The target is a DUF1653 domain-containing protein from the Terrabacteria group, and this sequence may be just one domain of it: MQELQIGRVYRHFKGDYYLVEGLAHDSESGVPCVIYRKLYGDGGLWVRPLEMFLSRVDREKYPEVRQEYRFQLQEIASVAHHGE

The starting design was a helical minibinder of 81 residues: SKNLSAKERLEILKEIFKITGDIGYFYENMNALIGKVSKEELIKVLEDLKKDLSKIAKSEEQKEIFETIINKQIDYIESLQ

The predicted pose of the binder on its target:
Amino acid sequence: MQELQIGRVYRHFKGDYYLVEGLAHDSESGVPCVIYRKLYGDGGLWVRPLEMFLSRVDREKYPEVRQEYRFQLQEIASVAHHGE
Amino acid sequence: SKNLSAKERLEILKEIFKITGDIGYFYENMNALIGKVSKEELIKVLEDLKKDLSKIAKSEEQKEIFETIINKQIDYIESLQ
Repeated sequence: MQELQIGRVYRHFKGDYYLVEGLAHDSESGVPCVIYRKLYGDGGLWVRPLEMFLSRVDREKYPEVRQEYRFQLQEIASVAHHGE
Repeated sequence: SKNLSAKERLEILKEIFKITGDIGYFYENMNALIGKVSKEELIKVLEDLKKDLSKIAKSEEQKEIFETIINKQIDYIESLQ
């Protein structure tokens, strides 16, 4: 299982890019959730449980997708989060 | 704030991206200028950055990612009323 990298760009397997802004916990359930931003359109924020964000592509539904994870870490770093 | 026009903020933002390659920071702050700067000015900045991506990106992979994001944003801005 991959480890979440905050401040980094991820590619969704359908081709869109997202910036992971942070990790938060649901105040009632305690479930860790990823806060991420669309790098397209209006740039709106989304939330998804961490386990679901890190999940693999369903190969039965998408047999031609080469990307292993639904969101794949990219080699673009935020200057603020990933010093050299 | 009021000390810098939206147009001046856009030009500074362009220069920050050229230096840092921080596409996330650029994207968020450029989108905040939609409706405050003309569509033509926003697209011109995006087109200018596209021409400079070989100098900004650290790899061909990075360049392709930047180009994909920028192209999609140009299309989005062109679609606005």

The site combines target strand residues, including D16, Y17 and R37, with two loop segments, L39 to G43 and E75 to H81. Binder helix 2 lay against the first segment, the end of helix 1 and the following loop met the second, and helix 4 crossed Y17 to reach both.

All structures and binding effects here were computed, and none was measured. Each trial was compared with the template, meaning the best design up to that point.

## Trial 1: F66A

F66A, in helix 4, left predicted binding essentially unchanged. The phenylalanine had rested against target I76, and alanine lost that contact. The ring apparently contributed little, and the template kept F66.

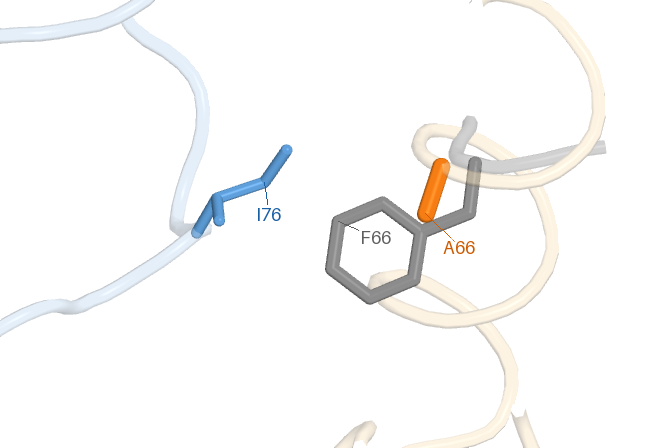
F66A beside target I76, with the old side chain in gray, the new one in orange and target residues in blue. In every panel, a dashed line is a polar contact in that particular model; the text counts only contacts that most of the models share.

## Trial 2: Y76R

Y76R, also in helix 4, made a much poorer predicted binder. The tyrosine had lain against target G41 and D42, whereas the arginine variant could not be placed reliably. A positive charge near D42 looks attractive, but a flat ring probably covers the exposed backbone at a glycine better than a flexible chain does.

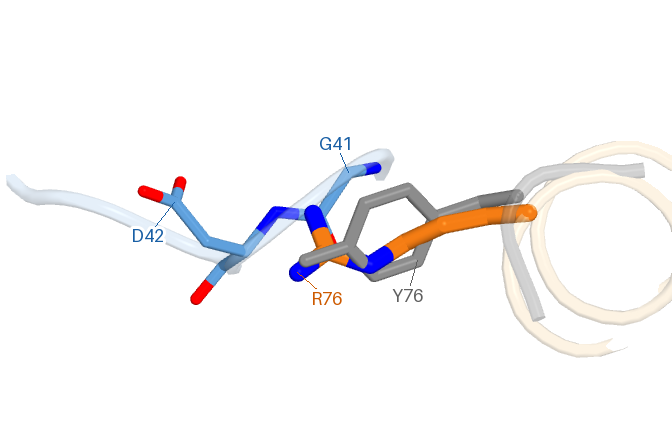
Y76R with target G41 and D42.

## Trial 3: F66V

F66V was predicted to be harmless. Valine only grazed target I76, consistent with the alanine result that bulk here is optional. The template stayed as it was.

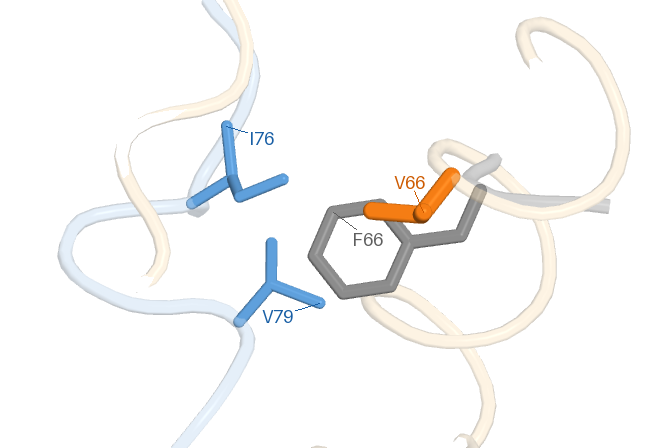
F66V with target I76 and V79.

## Trial 4: I23Y, Y27I and I65L

I23Y and Y27I in helix 2, with I65L in helix 4, ranked far worse. In the template, binder I23 brushed target V9 and I76, and I65 sat against Y17, Q74 and I76. Binder Y27 contacted L39, Y40 and G43 and hydrogen-bonded to the backbone of Y40 and G41, which an isoleucine side chain cannot do. That is a plausible cause, but the variant had no trustworthy pose and the substitutions were not separated.

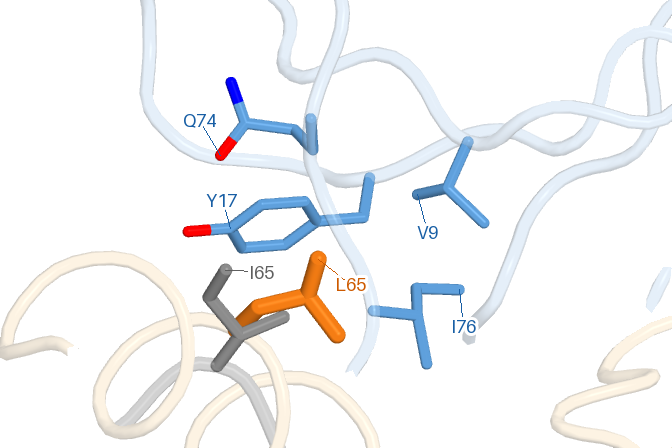
I65L among target V9, Y17, Q74 and I76.

## Trial 5: N31Q, K55E and T68S

With N31Q in helix 2, K55E in helix 3 and T68S in helix 4, predicted binding improved. N31 had only skimmed target G41 to G43, while the longer glutamine formed a hydrogen bond to the G41 backbone. Position 55 made no lasting contact in either form, and serine at 68 loosened the threonine's contact with target Y17. Binder Y25 also settled against target A80.

The added hydrogen bond is an appealing explanation, though no single substitution can take the credit. All three entered the template.

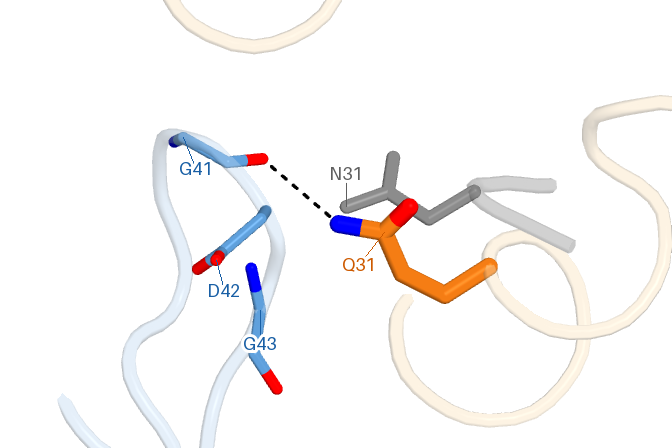
N31Q with target G41, D42 and G43.

## Trial 6: D22V

D22V, in the loop after helix 1, sharply reduced predicted binding. The aspartate had nestled against target A77, S78 and V79 and hydrogen-bonded to the V79 backbone. Valine, with no polar side-chain atoms, barely reached that segment. The binder shifted, and although Q31 gained contact with target D42, binder T20, I23 and Y25 lost their hold on V79, I76 and A80, respectively. The aspartate seems to position this whole side of the interface, and it was retained.

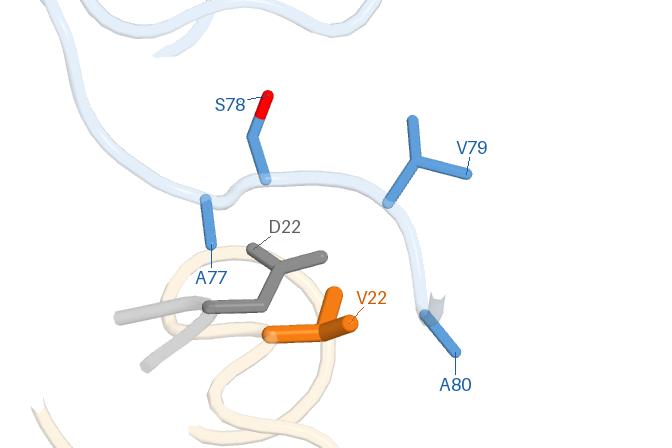
D22V with target A77, S78, V79 and A80.

## Trial 7: D22T, Y27S and I65L

The combination of D22T, Y27S and I65L was expected to be a much weaker binder. No dependable pose emerged. The residues replaced had bonded to the backbone of both target loops (D22 and Y27) and covered target Y17 and I76 (I65). Threonine and serine can form hydrogen bonds, but may lack the reach or geometry needed. I65L again came with other substitutions, so its own effect remained unknown.

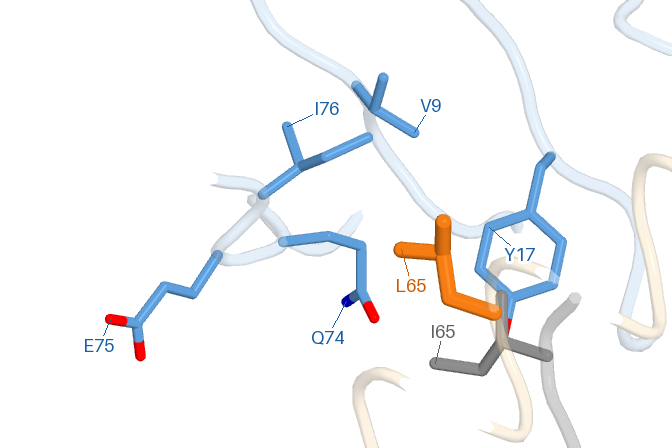
I65L with target V9, Y17, Q74, E75 and I76.

## Trial 8: Y27R

Y27R on its own was predicted to be very harmful. Tyrosine had combined contact with target L39 and Y40 with hydrogen bonds to the Y40 and G41 backbone, and the arginine variant had no reliable placement. Arginine is long and donates hydrogen bonds, so the loop probably needs something more specific, such as a rigid ring with a polar tip. Y27 stayed.

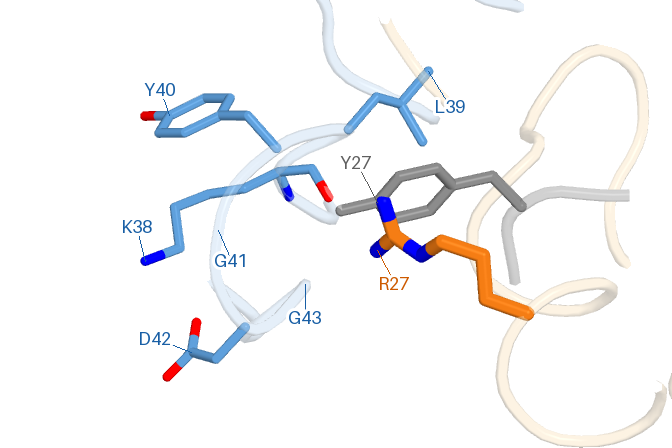
Y27R, laid onto the template's pose, with target K38 to G43.

## Trial 9: N29E

N29E, in helix 2, gave a better predicted binder and became part of the template. Neither side chain kept in contact with the target, so the interface does not explain the gain. Glutamate generally suits helices better than asparagine and may have steadied the helix carrying Y27 and Q31.

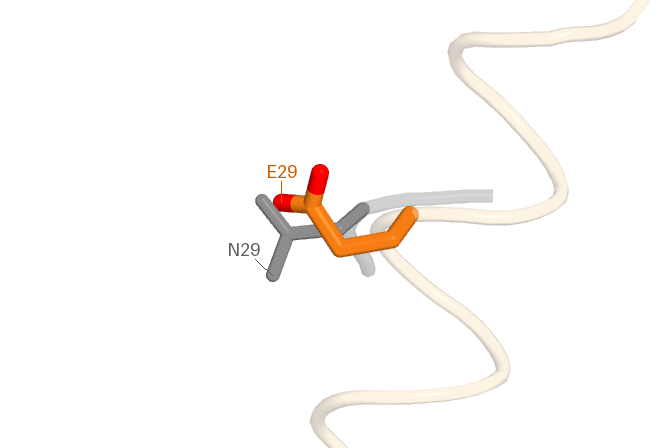
N29E, with no target residue close enough to be drawn.

## Trial 10: E61K

E61K, in helix 4, ranked about level with the template. The glutamate had no persistent partner, while lysine lightly touched target Q74, and binder I65 gained contact with Q74 too. Reversing the charge at this peripheral position brought no clear advantage and was not adopted.

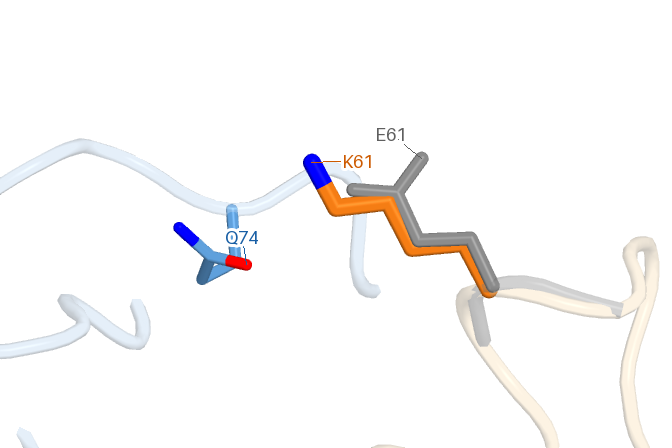
E61K with target Q74.

## Trial 11: I16F

I16F, in helix 1, was predicted to be helpful. Isoleucine had not engaged the target, but phenylalanine lay against V79 and A80. The larger ring probably bridged a gap to these small nonpolar side chains, extending the interface beside binder D22. F16 was carried forward.

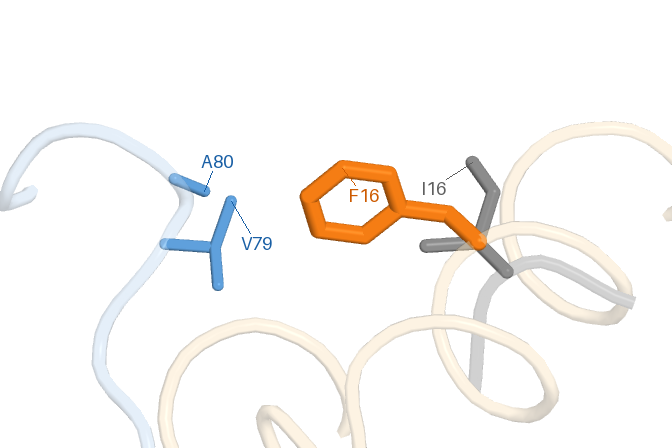
I16F with target V79 and A80.

## Trial 12: D22E

D22E made a far poorer predicted binder. The aspartate had contacted target S78 and hydrogen-bonded to the backbone of V79 and A80, and glutamate preserved none of this. Binder F16 and Y25 also came away from that loop, though I65 picked up Q74. Since the charge was the same, one extra methylene presumably put the carboxylate out of register with the backbone. The template kept D22.

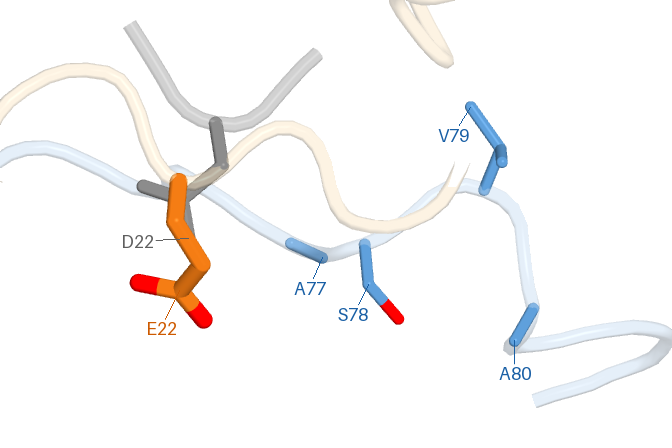
D22E with target A77, S78, V79 and A80.

## Trial 13: F16I, Y27F and Q31N

Together, F16I, Y27F and Q31N greatly reduced predicted binding. Returning to isoleucine at 16 gave up the contact with target V79 and A80. Phenylalanine at 27 still lay against L39 and Y40 but, lacking the hydroxyl, lost the backbone hydrogen bonds. Asparagine at 31 bonded to the G41 backbone, where glutamine had by now reached D42 as well.

Binder Q73 made new contacts with Y40 and G41, evidently without compensating. Undoing I16F probably cost something, but the hydroxyl's share cannot be isolated. The template was unchanged.

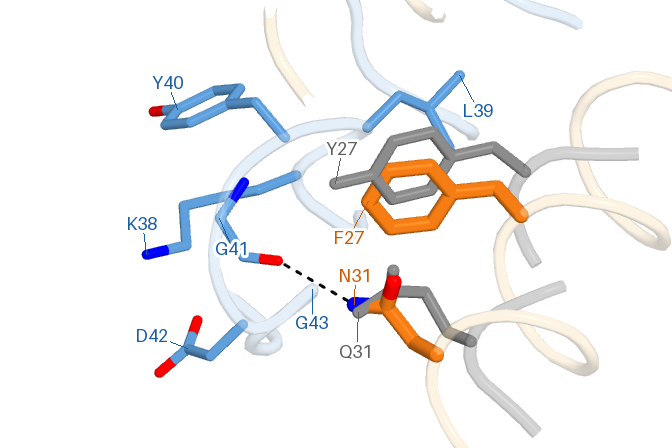
Y27F and Q31N with target K38 to G43.

## Trial 14: D22E, I65M and K72R

D22E, combined with I65M and K72R in helix 4, ranked far below the template. Glutamate again lost the aspartate's backbone bonds, and the binder shifted, taking F16 and T20 off target V79. Methionine at 65 kept target Y17 and traded I76 for V9 and Q74. Arginine at 72 preserved the lysine's salt bridge to target D16 and its contact with Y40. D22E alone had caused a large drop, so this says little about the other two.

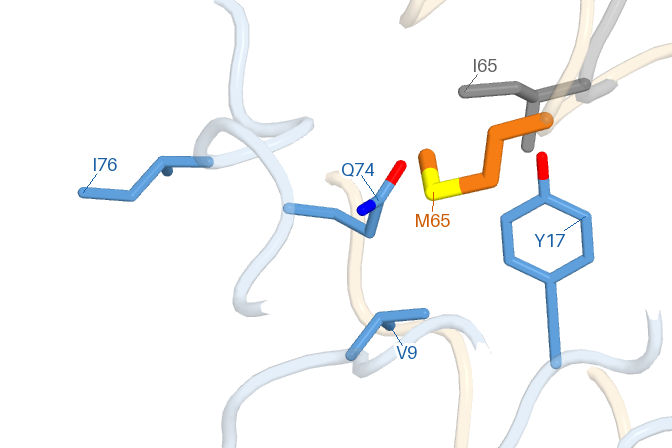
I65M among target V9, Y17, Q74 and I76.

## Trial 15: E61D

E61D was predicted to be neutral. In this template the glutamate just brushed target Q74, and the shorter aspartate let go of it at no apparent cost. E61 remained.

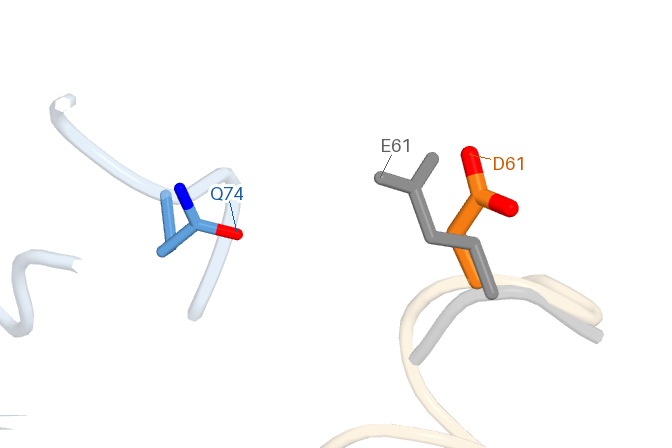
E61D with target Q74.

## Trial 16: E61N

With E61N, predicted binding was about the same. Asparagine grazed target Q74 much as glutamate had. Negative, positive and neutral side chains had all ranked alike here, suggesting that charge matters little at this edge, and the template stood.

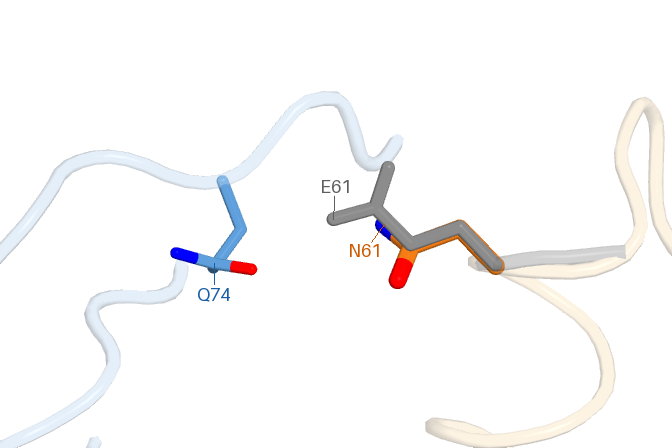
E61N with target Q74.

## Trial 17: E28G

E28G, in helix 2, left the ranking effectively unchanged. Glutamate had formed a salt bridge with target R37 but also sat near the negatively charged E21, while glycine hardly touched R37. The attraction and repulsion may have roughly cancelled. The substitution was not kept.

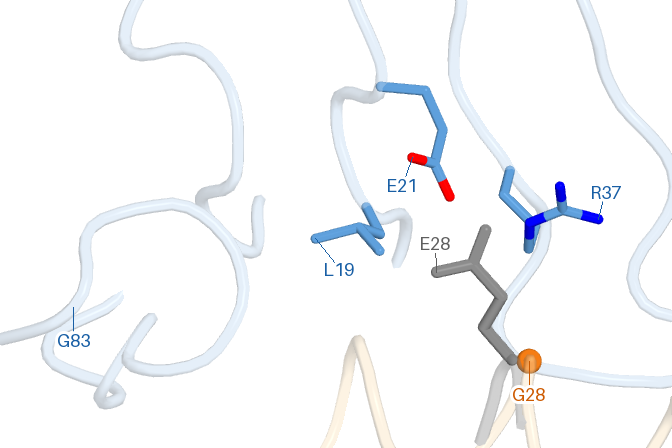
E28G with target L19, E21, R37 and G83.

## The final design

The best design, from trial 11, carried I16F, N29E, N31Q, K55E and T68S. It ranked far better than the start, and its interface was predicted with confidence.

Its sequence was: SKNLSAKERLEILKEFFKITGDIGYFYEEMQALIGKVSKEELIKVLEDLKKDLSEIAKSEEQKEIFESIINKQIDYIESLQ

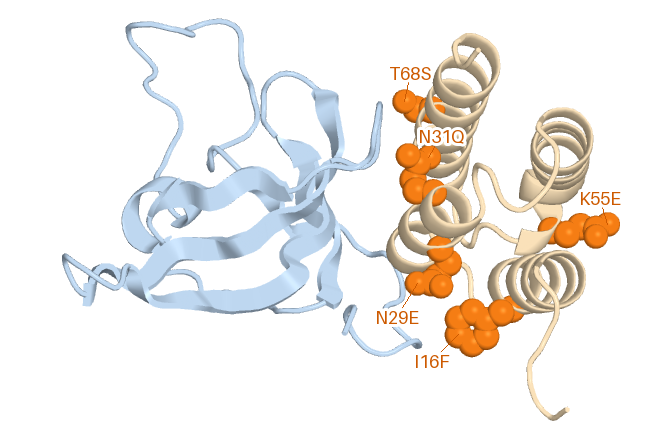
The final complex, with the target in pale blue, the binder in pale orange and side chains that differ from the start as orange spheres.

## What this target wants

The predictions favor a binder that grips the backbone of both target loops. At target S78 to A80, that means a short aspartate at binder position 22, with a phenylalanine at 16 covering V79 and A80. At target L39 to D42, they favor tyrosines at 27 and 76, and glutamine at 31 was part of an improved combination.

Between the loops, binder I65 and I69 covered target Y17, and K72 paired with target D16, though none was tested alone. Away from the interface, glutamate was preferred to asparagine at 29. Binder positions 28, 61 and 66 tolerated the replacements tried.

The substitutions to avoid, according to the predictions, are valine or even glutamate at 22, and arginine in place of the tyrosine at 27 or 76. Shape and well-placed backbone hydrogen bonds appeared to count for more than charge pairing.